# A nanobody against a Bacterioplanes sanyensis dehydrogenase

Target dehydrogenase: MSYVLTSRTQYHVELLQQLQQRLQKASEVVPAATLEALEEIIVALQHQQPHAHELGQDWLSTLATHQPQLVPAIERDLFWFFGGSCLHTLTDEEIESFQQLDEQADEAEQAGQPFDRTAVRKALLSR

Starting nanobody: DVQLQASGGGSVQAGGSLRLSCVASQNMYSFTMMGWYRQVPGSQRERVALINVRGNSYAGSVEGRFTISRDNAKNSIYLQMNNLKPEDSAVYYCRAMDRGAYWGQGTQVTVSS

Modelled complex:
């Protein structure tokens, strides 16, 4: 029985899937274990497994520490989404913008209003 | 299954205090966005307090009276509610906003004049 993901989670799953495609094109320089773990994280998020965020946080923070040449290929949103030690990679300005983005998303949800995450993100991060 | 259990509600006279607790069934060390919400029947849910990496924020109606806090060792967040008013009467819920949308049962706060 499938379970409907929140729009926030679906948005970030799509970013992860786009990242997966980029890393697969560079498979000669990306370890196979790195790609396997990314697939596990995507599947865990899609199935709403409670450990999914911890898997992603550990994966991303380890990647940023040990393979920093890959960091430019990773959407900044993912460091915010997984949080914890991943926040180390973001600037104070980015953290403020992502915090405001999710606060506005939550306000829209409480008001029963639609929320265009892409448009609001663009406005907040282009300042 | 991430479950958040709110407790500590009750009845109190105006001007009194209550402390609400919310305990997670799982390690919440990496949770980055958690909040307290309230709802009266027939109204939309209102966020009253938020704790995040850059600090805390509050709804204007509770600022200066309510304090959100976090204790990772106990897997808990708290809402200290001081100088309570009748309009604070509601069912209070906690939520880890970065971990899903399940609201649970909440805890009733009733403030009598």
């Amino acid at each position: 029985m499938s379970y409907v993901l929140t729009s926030r989670t679906q948005y970030h799953v799509e970013l992860l899937q786009q990242l997966q495609q980029r890393l697969q094109k560079a498979s000669e320089v990306v370890p196979a274990a790195t790609l396997e773990a990314l697939e596990e994280i995507i599947v865990a998020l899609q199935h709403q497994q409670p450990h999914a965020h911890e898997l992603g946080q550990d994966w991303l923070s380890t990647l940023a520490t040990h393979q920093p040449q890959l960091v430019p290929a990773i959407e900044r949103d993912l460091f915010w989404f997984f949080g914890g030690s991943c926040l180390h990679t973001l600037t104070d300005e980015e953290i403020e913008s992502f915090q405001q983005l999710d606060e506005q998303a939550d306000e829209a949800e409480q008001a029963g209003q639609p929320f265009d995450r892409t448009a609001v993100r663009k406005a907040l991060l282009s300042r | 299954d991430v479950q958040l259990q709110a407790s500590g509600g009750g009845s109190v006279q105006a001007g009194g205090s209550l402390r609400l607790s919310c305990v997670a069934s799982q390690n919440m060390y990496s949770f980055t966005m958690m909040g307290w919400y309230r709802q009266v029947p027939g109204s939309q849910r209102e966020r009253v307090a938020l704790i995040n990496v850059r600090g805390n924020s509050y709804a204007g109606s509770v600022e200066g009276r309510f304090t959100i806090s976090r204790d990772n060792a106990k897997n808990s967040i708290y809402l200290q509610m001081n100088n309570l008013k009748p309009e604070d009467s509601a069912v209070y819920y906690c939520r880890a906003m970065d971990r899903g949308a399940y609201w649970g049962q909440g805890t009733q706060v009733t403030v009598s004049s």

The site was largely helical, with a hydrophobic patch at the target's Trp80, Leu87 and Ile95 beside an acidic stretch containing Asp102, Glu103 and Asp106. The nanobody's CDR1 and CDR2 lay over the patch, its framework met the acidic stretch, and CDR3 reached toward the target's His53. Both chains are numbered sequentially, without an antibody numbering scheme.

All structures and binding outcomes here were computed, and none was measured in an assay. Each design was made from the running best and compared with it.

## The hydrophobic patch and the CDR3 edge

The first design, M33F/V53I, was expected to be a much weaker binder. In the starting nanobody, Met33 of CDR1 and Val53 of CDR2 both rested on the target's Trp80. Enlarging both may have crowded that surface, but the variant had no reliable pose to check.

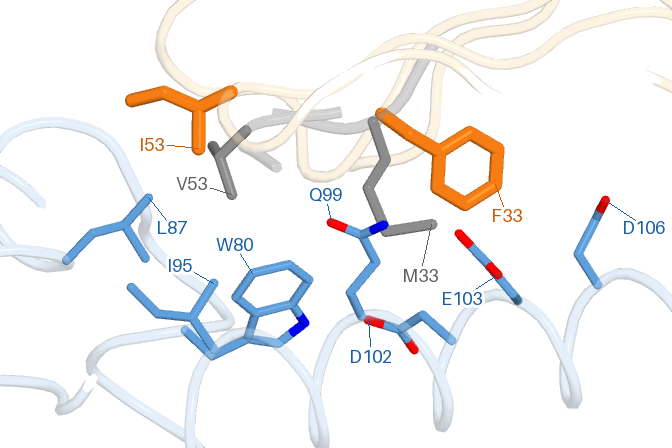
M33F/V53I laid onto the earlier pose near target Trp80 and Leu87, with old side chains gray, new ones orange and target residues blue. These views use one predicted model apiece and draw its polar contacts as dashes; the description keeps to bonds found in a majority of the models.

With D98N/R99N in CDR3, predicted affinity fell. The two asparagines made backbone hydrogen bonds to the target's Arg8, Thr9 and His53, where the old residues had mainly offered packing on His53. However, the nanobody shifted and its Tyr37 lost the target's Asp106, which may have outweighed the local gains.

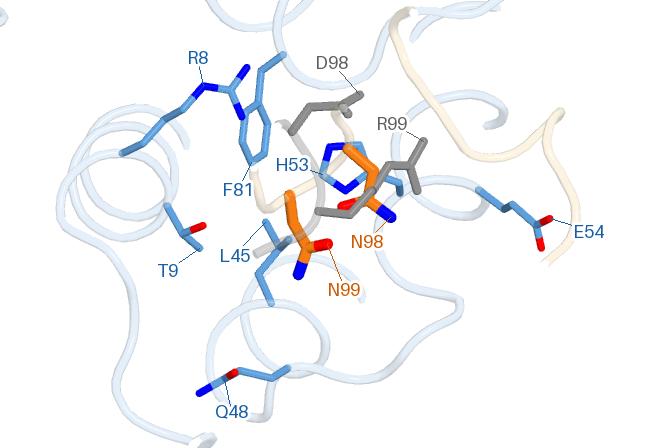
D98N/R99N beside target Arg8, Thr9 and His53.

R54L/M97Y was computed to be strongly unfavorable. Arg54 in CDR2 had lain against the target's Ile95 and Gln99, and Met97 in CDR3 against its Asp106. Both replacements were bulkier near the backbone, but without a dependable pose neither could be singled out.

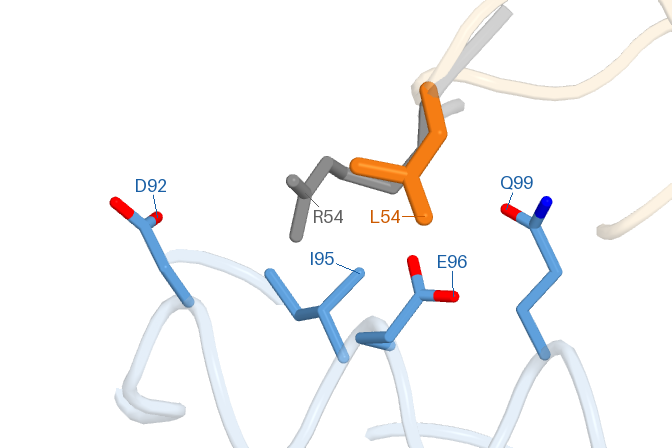
R54L laid onto the earlier pose near target Ile95 and Gln99.

For D98R/G100Q, predicted affinity rose sharply, and this became the running best. Asp98 had only grazed the target, whereas Arg98 packed on its His53, formed a salt bridge with Glu54 and hydrogen-bonded through the backbone to Arg8. Gln100 reached the target's Thr6, where glycine had made no lasting contact. Removing a negative charge near Glu54 plausibly helped, though the two mutations were not separated.

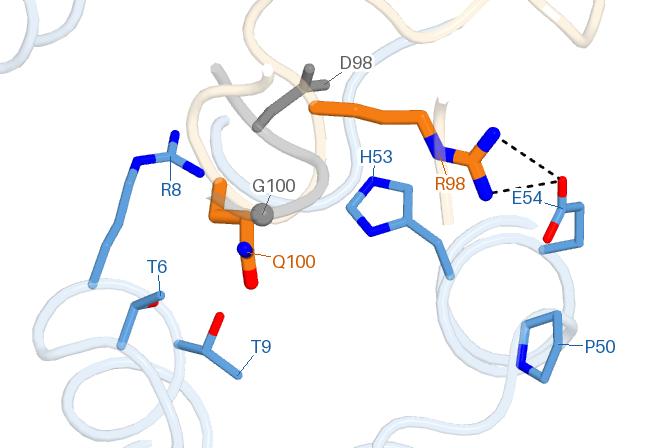
D98R/G100Q with target Thr6, Arg8, His53 and Glu54.

## CDR2 and the ends of CDR3

S30G/V53A was expected to bind far more weakly and gave no trustworthy pose. Ser30 in CDR1 had hardly met the target, but Val53 had sat among its Trp80, Leu87 and Ile95. Alanine may have left a hollow there, while glycine could have loosened CDR1.

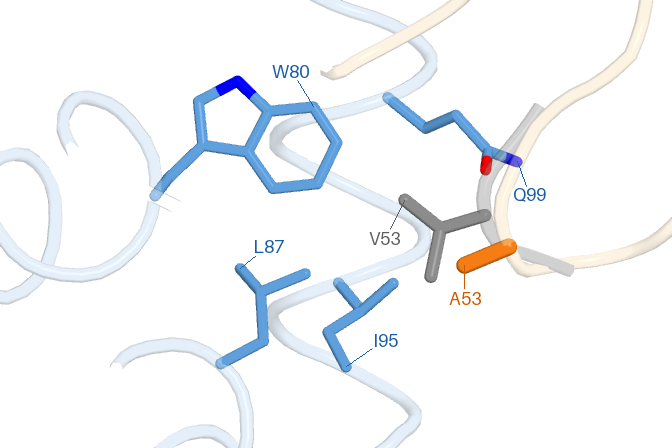
V53A laid onto the earlier pose among target Trp80, Leu87 and Ile95.

Predicted affinity dropped steeply with R54Y/R95Y, again without a settled pose. The nanobody's Arg54 had paired with the target's Asp92, and Arg95, at the base of CDR3, with Asp106. Tyrosines could supply neither salt bridge and might also have fitted poorly.

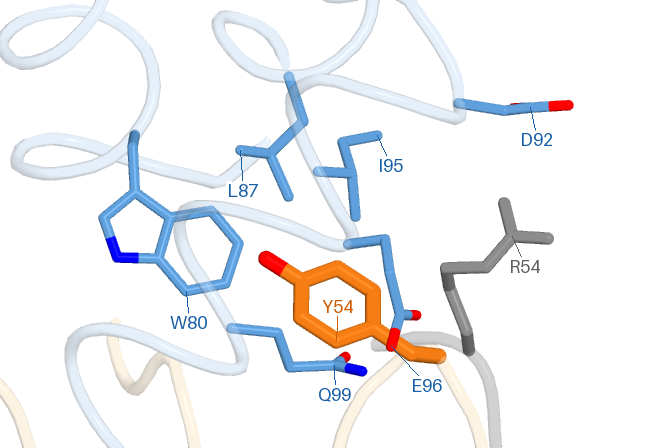
R54Y laid onto the earlier pose near target Asp92 and Ile95.

R98P alone was computed to be highly unfavorable. Proline retained only packing on the target's Arg8, giving up the backbone hydrogen bond and the contacts with His53 and Glu54. Having no amide hydrogen and a restricted backbone, it probably could not support this loop's shape.

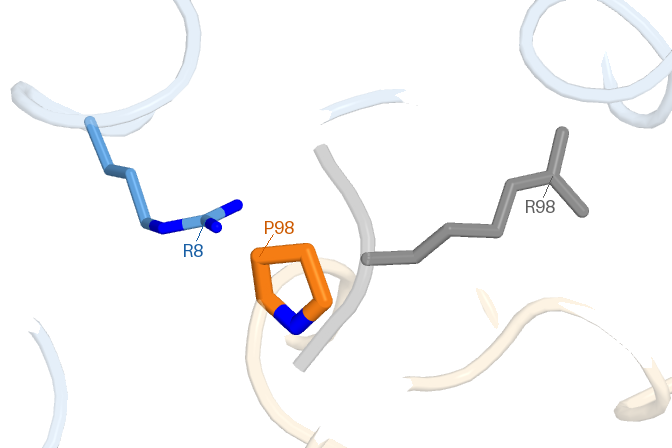
R98P beside target Arg8, with the old binder laid onto the new pose.

T32N/R95N brought a large fall in predicted affinity. Thr32 in CDR1 had packed on the target's Trp80, which asparagine merely brushed, and Asn95 made no steady contact in place of the salt bridge to Asp106. The nanobody shifted, suggesting that it had lost two supports at once.

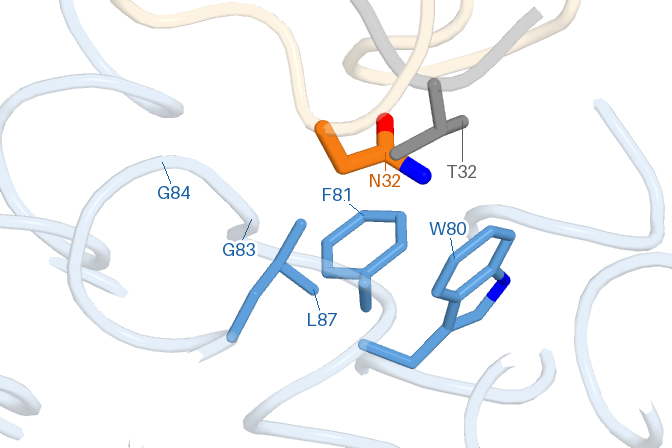
T32N near target Trp80, Phe81 and Leu87.

## CDR1 and the CDR3 turn

Y29D/M33F was expected to be a stronger binder and was carried forward. In CDR1, Tyr29 had lain on the target's Gly84 and Ser85, while Asp29 instead made a backbone hydrogen bond to Gln57. Met33 had by now lost its packing, and Phe33 restored it against the target's Trp80 and Gln99. The nanobody's Thr32 also gained hydrogen bonds to the target backbone.

A better-seated CDR1 may explain the gain, although neither mutation was tested alone. Phenylalanine was evidently acceptable here, so the first design's loss probably involved Ile53 or the different surroundings.

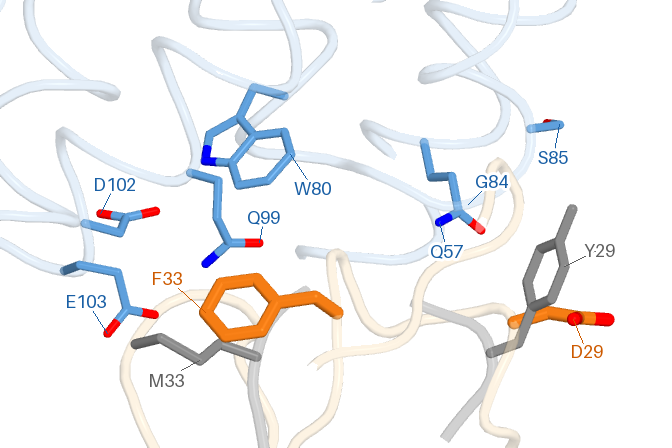
Y29D/M33F with target Gln57, Trp80 and Gln99.

Predicted affinity rose with R99G, which joined the running best. Arg99 had packed on the target's Leu45, His53 and Phe81 and made several hydrogen bonds; glycine kept only the backbone bond to Arg8. Those local losses do not explain the gain. The loop may have let the rest settle, since the nanobody's Asn52 gained a hydrogen bond to the target's Gln99 and Ser30 one to Gln57.

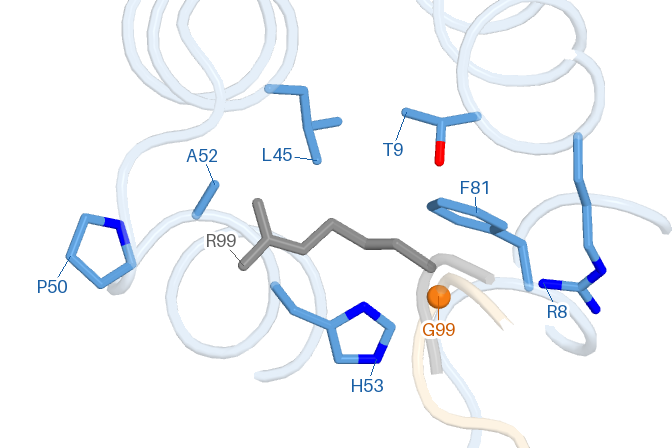
R99G near target Arg8, Thr9, His53 and Phe81.

S30I/F33L was computed to be very unfavorable. Ile30 lost serine's backbone hydrogen bond to the target's Gln57, and the pose moved, taking Leu33 from the ring's old place on Trp80 to Asp92 and Ile95. Leucine may have been too small to hold CDR1 in position, though branching at residue 30 could also have mattered.

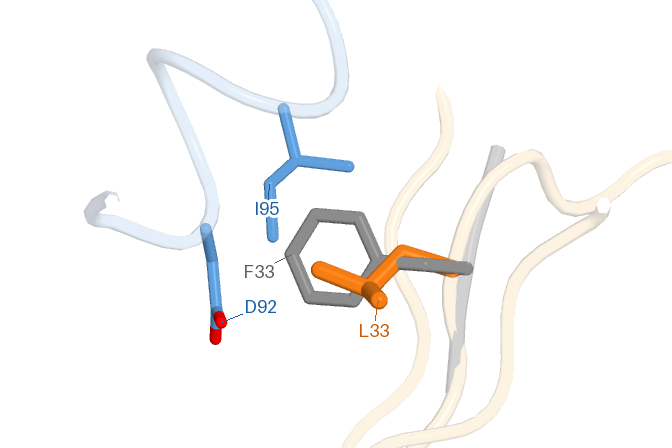
F33L near target Asp92 and Ile95, with the old binder laid onto the new pose.

L50I/R98L left predicted affinity about level, and the running best stood. Ile50 in CDR2 still touched the target's Gln99 but lost Glu103. Leu98 packed on the target's His53 just as Arg98 did, the arginine's salt bridge having already lapsed. At this stage, position 98 seemed to need packing more than charge.

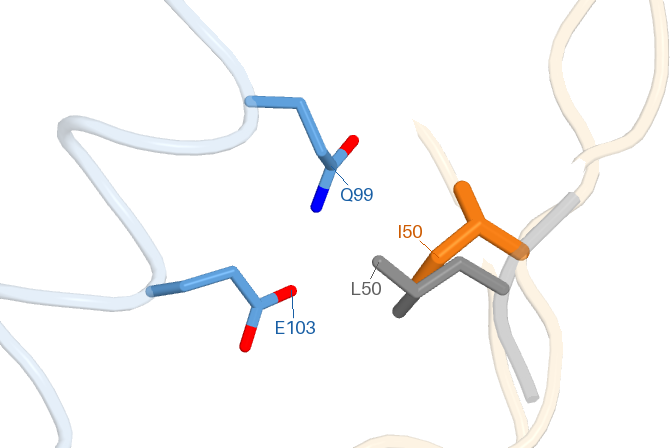
L50I beside target Gln99 and Glu103.

## Around the target's Asp92 and the flanking loops

R54Y on its own was expected to be a far weaker binder, with no reliable pose. Arg54 had extended along the target's Ile95, pairing with Asp92 and hydrogen-bonding to the Leu90 backbone. A rigid ring probably could not follow that path, and this mutation could by itself account for the earlier R54Y/R95Y result.

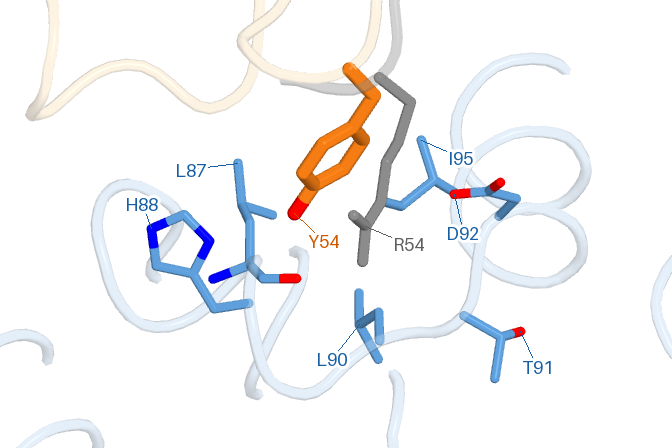
R54Y laid onto the earlier pose near target Leu90, Asp92 and Ile95.

S30L/G99E was computed to be roughly neutral and was not kept. Leu30 packed on the target's Glu54, while the nanobody's Asp29 took over the bond to Gln57. Glu99 preserved glycine's bond to the target's Arg8 and added contacts with Thr9 and Phe81. Losses elsewhere, including the nanobody's Phe31 backbone bond to the target's Gly84, may have offset these gains.

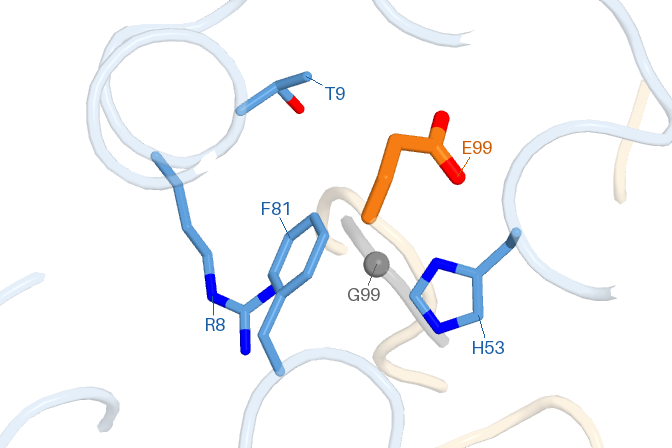
G99E with target Arg8, Thr9 and Phe81.

With R54M, predicted affinity hardly moved, so arginine stayed. Methionine lost the salt bridge and the hydrogen bond to the target's Leu90, yet still packed on Asp92 and Ile95 and added Glu96. A long, flexible side chain therefore appeared to matter more here than positive charge.

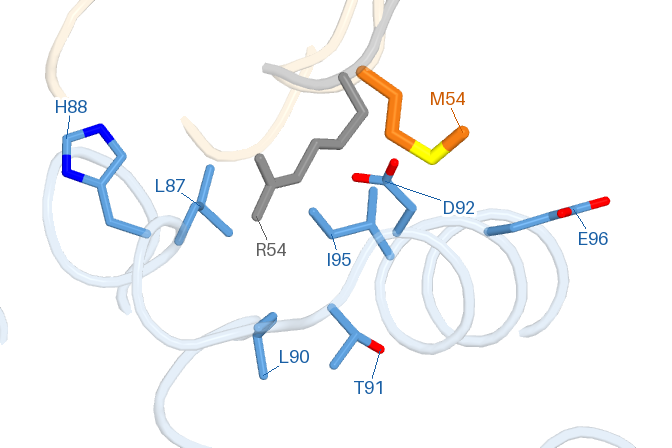
R54M against target Asp92, Ile95 and Glu96.

T32S/R54K lowered predicted affinity greatly. Ser32 kept threonine's contacts with the target's Trp80, and Lys54 kept arginine's bonds to Leu90 and Asp92, so the local contacts explain little. The nanobody's Phe33 did lose the target's Gln99 and Asp102, perhaps because CDR1 sat less snugly without the threonine methyl.

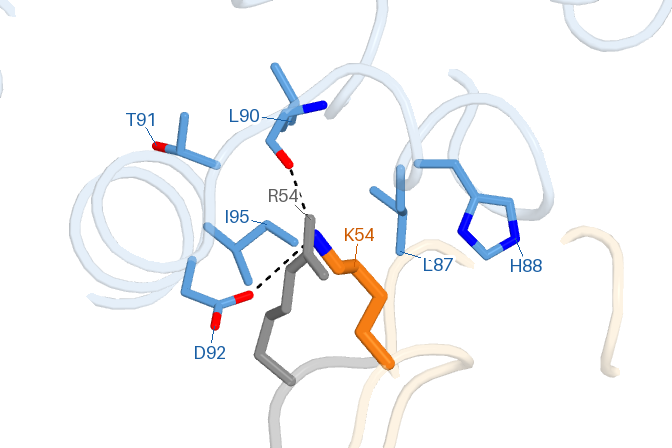
R54K with target Leu90, Asp92 and Ile95.

F33L/L50P was expected to be a much weaker binder. Phe33 and Leu50 had together covered the target's Trp80, Gln99, Asp102 and Glu103, whereas their replacements only skimmed Gln99. CDR1 also lost hydrogen bonds to the target's Gln57, Trp80 and Gly84. Both side chains had shrunk, and proline may additionally have distorted the strand.

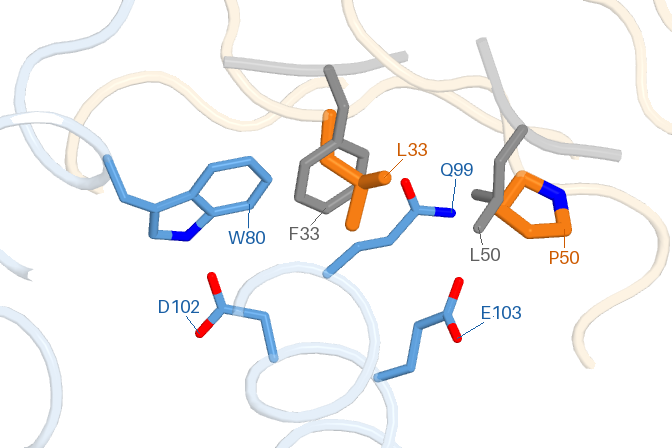
F33L/L50P near target Trp80, Gln99 and Glu103.

R54K/M97Y was computed to be markedly unfavorable. Lys54 again kept the polar contacts, and Tyr97 added a hydrogen bond to the target's Asp102 while retaining methionine's packing on Arg8. The nanobody's Phe33 lost Asp102 and its Phe31 lost Gly84, so tyrosine may have displaced CDR1. Both mutations had appeared in other large losses, leaving the cause unresolved.

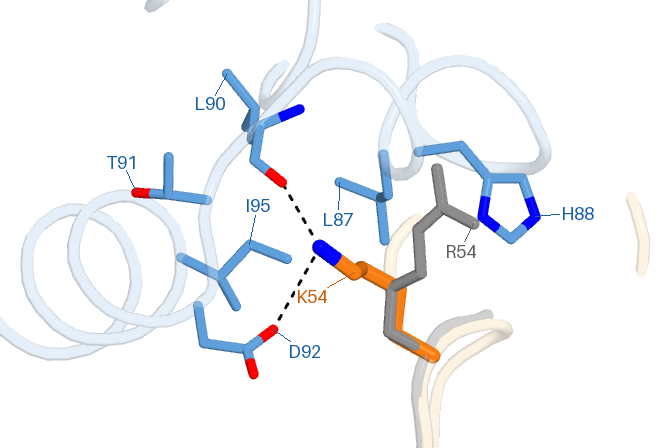
R54K near target Leu87, Leu90 and Asp92, with the old binder laid onto the new pose.

## What this target wants from a binder

The best design overall carried Y29D/M33F/D98R/R99G/G100Q. It had a confidently modelled interface and was expected to be a much stronger binder than the starting nanobody.

Its sequence was: DVQLQASGGGSVQAGGSLRLSCVASQNMDSFTFMGWYRQVPGSQRERVALINVRGNSYAGSVEGRFTISRDNAKNSIYLQMNNLKPEDSAVYYCRAMRGQAYWGQGTQVTVSS

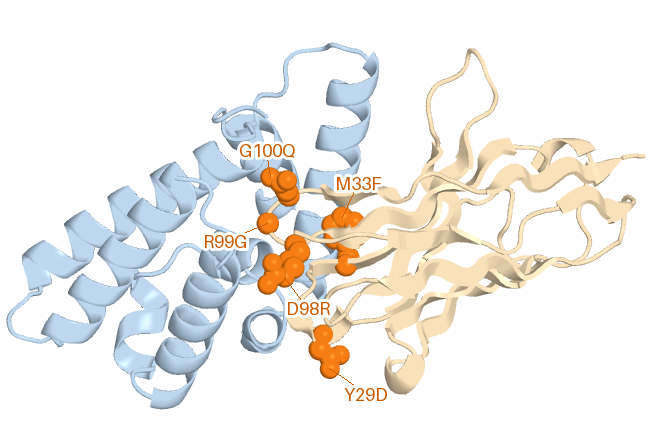
The whole final complex, target pale blue and binder pale orange, with side chains that differ from the start as orange spheres.

The predictions favored a CDR1 seated closely on the target's Trp80, with Thr32 and an aromatic residue at 33, and backbone bonds from Ser30 and Phe31 to the target's Gln57 and Gly84. In CDR2 they favored leucine or isoleucine at 50, valine at 53 against the target's Leu87, and arginine or methionine at 54 along its Ile95.

The nanobody's Tyr37, Arg45 and Arg95 met the target's acidic Glu103 and Asp106, supporting hydrogen-bond donors and positive charge on that side. In CDR3, the predictions favored arginine or leucine at 98 against the target's His53, with Gln100 reaching Thr6. Position 99 kept a backbone bond to the target's Arg8 and did better with glycine than arginine, while glutamate was tolerated in one pairing.

The clearest things to avoid were tyrosine at 54 and proline at 98, each computed to be very unfavorable alone. Leucine at 33, lysine or leucine at 54, tyrosine at 97, proline at 50, and replacements of Thr32, Val53 or Arg95 were also suspect, though they were tried only in pairs. Added contacts did not reliably raise predicted affinity, so the predictions favored judging each mutation by how the whole interface sat afterward.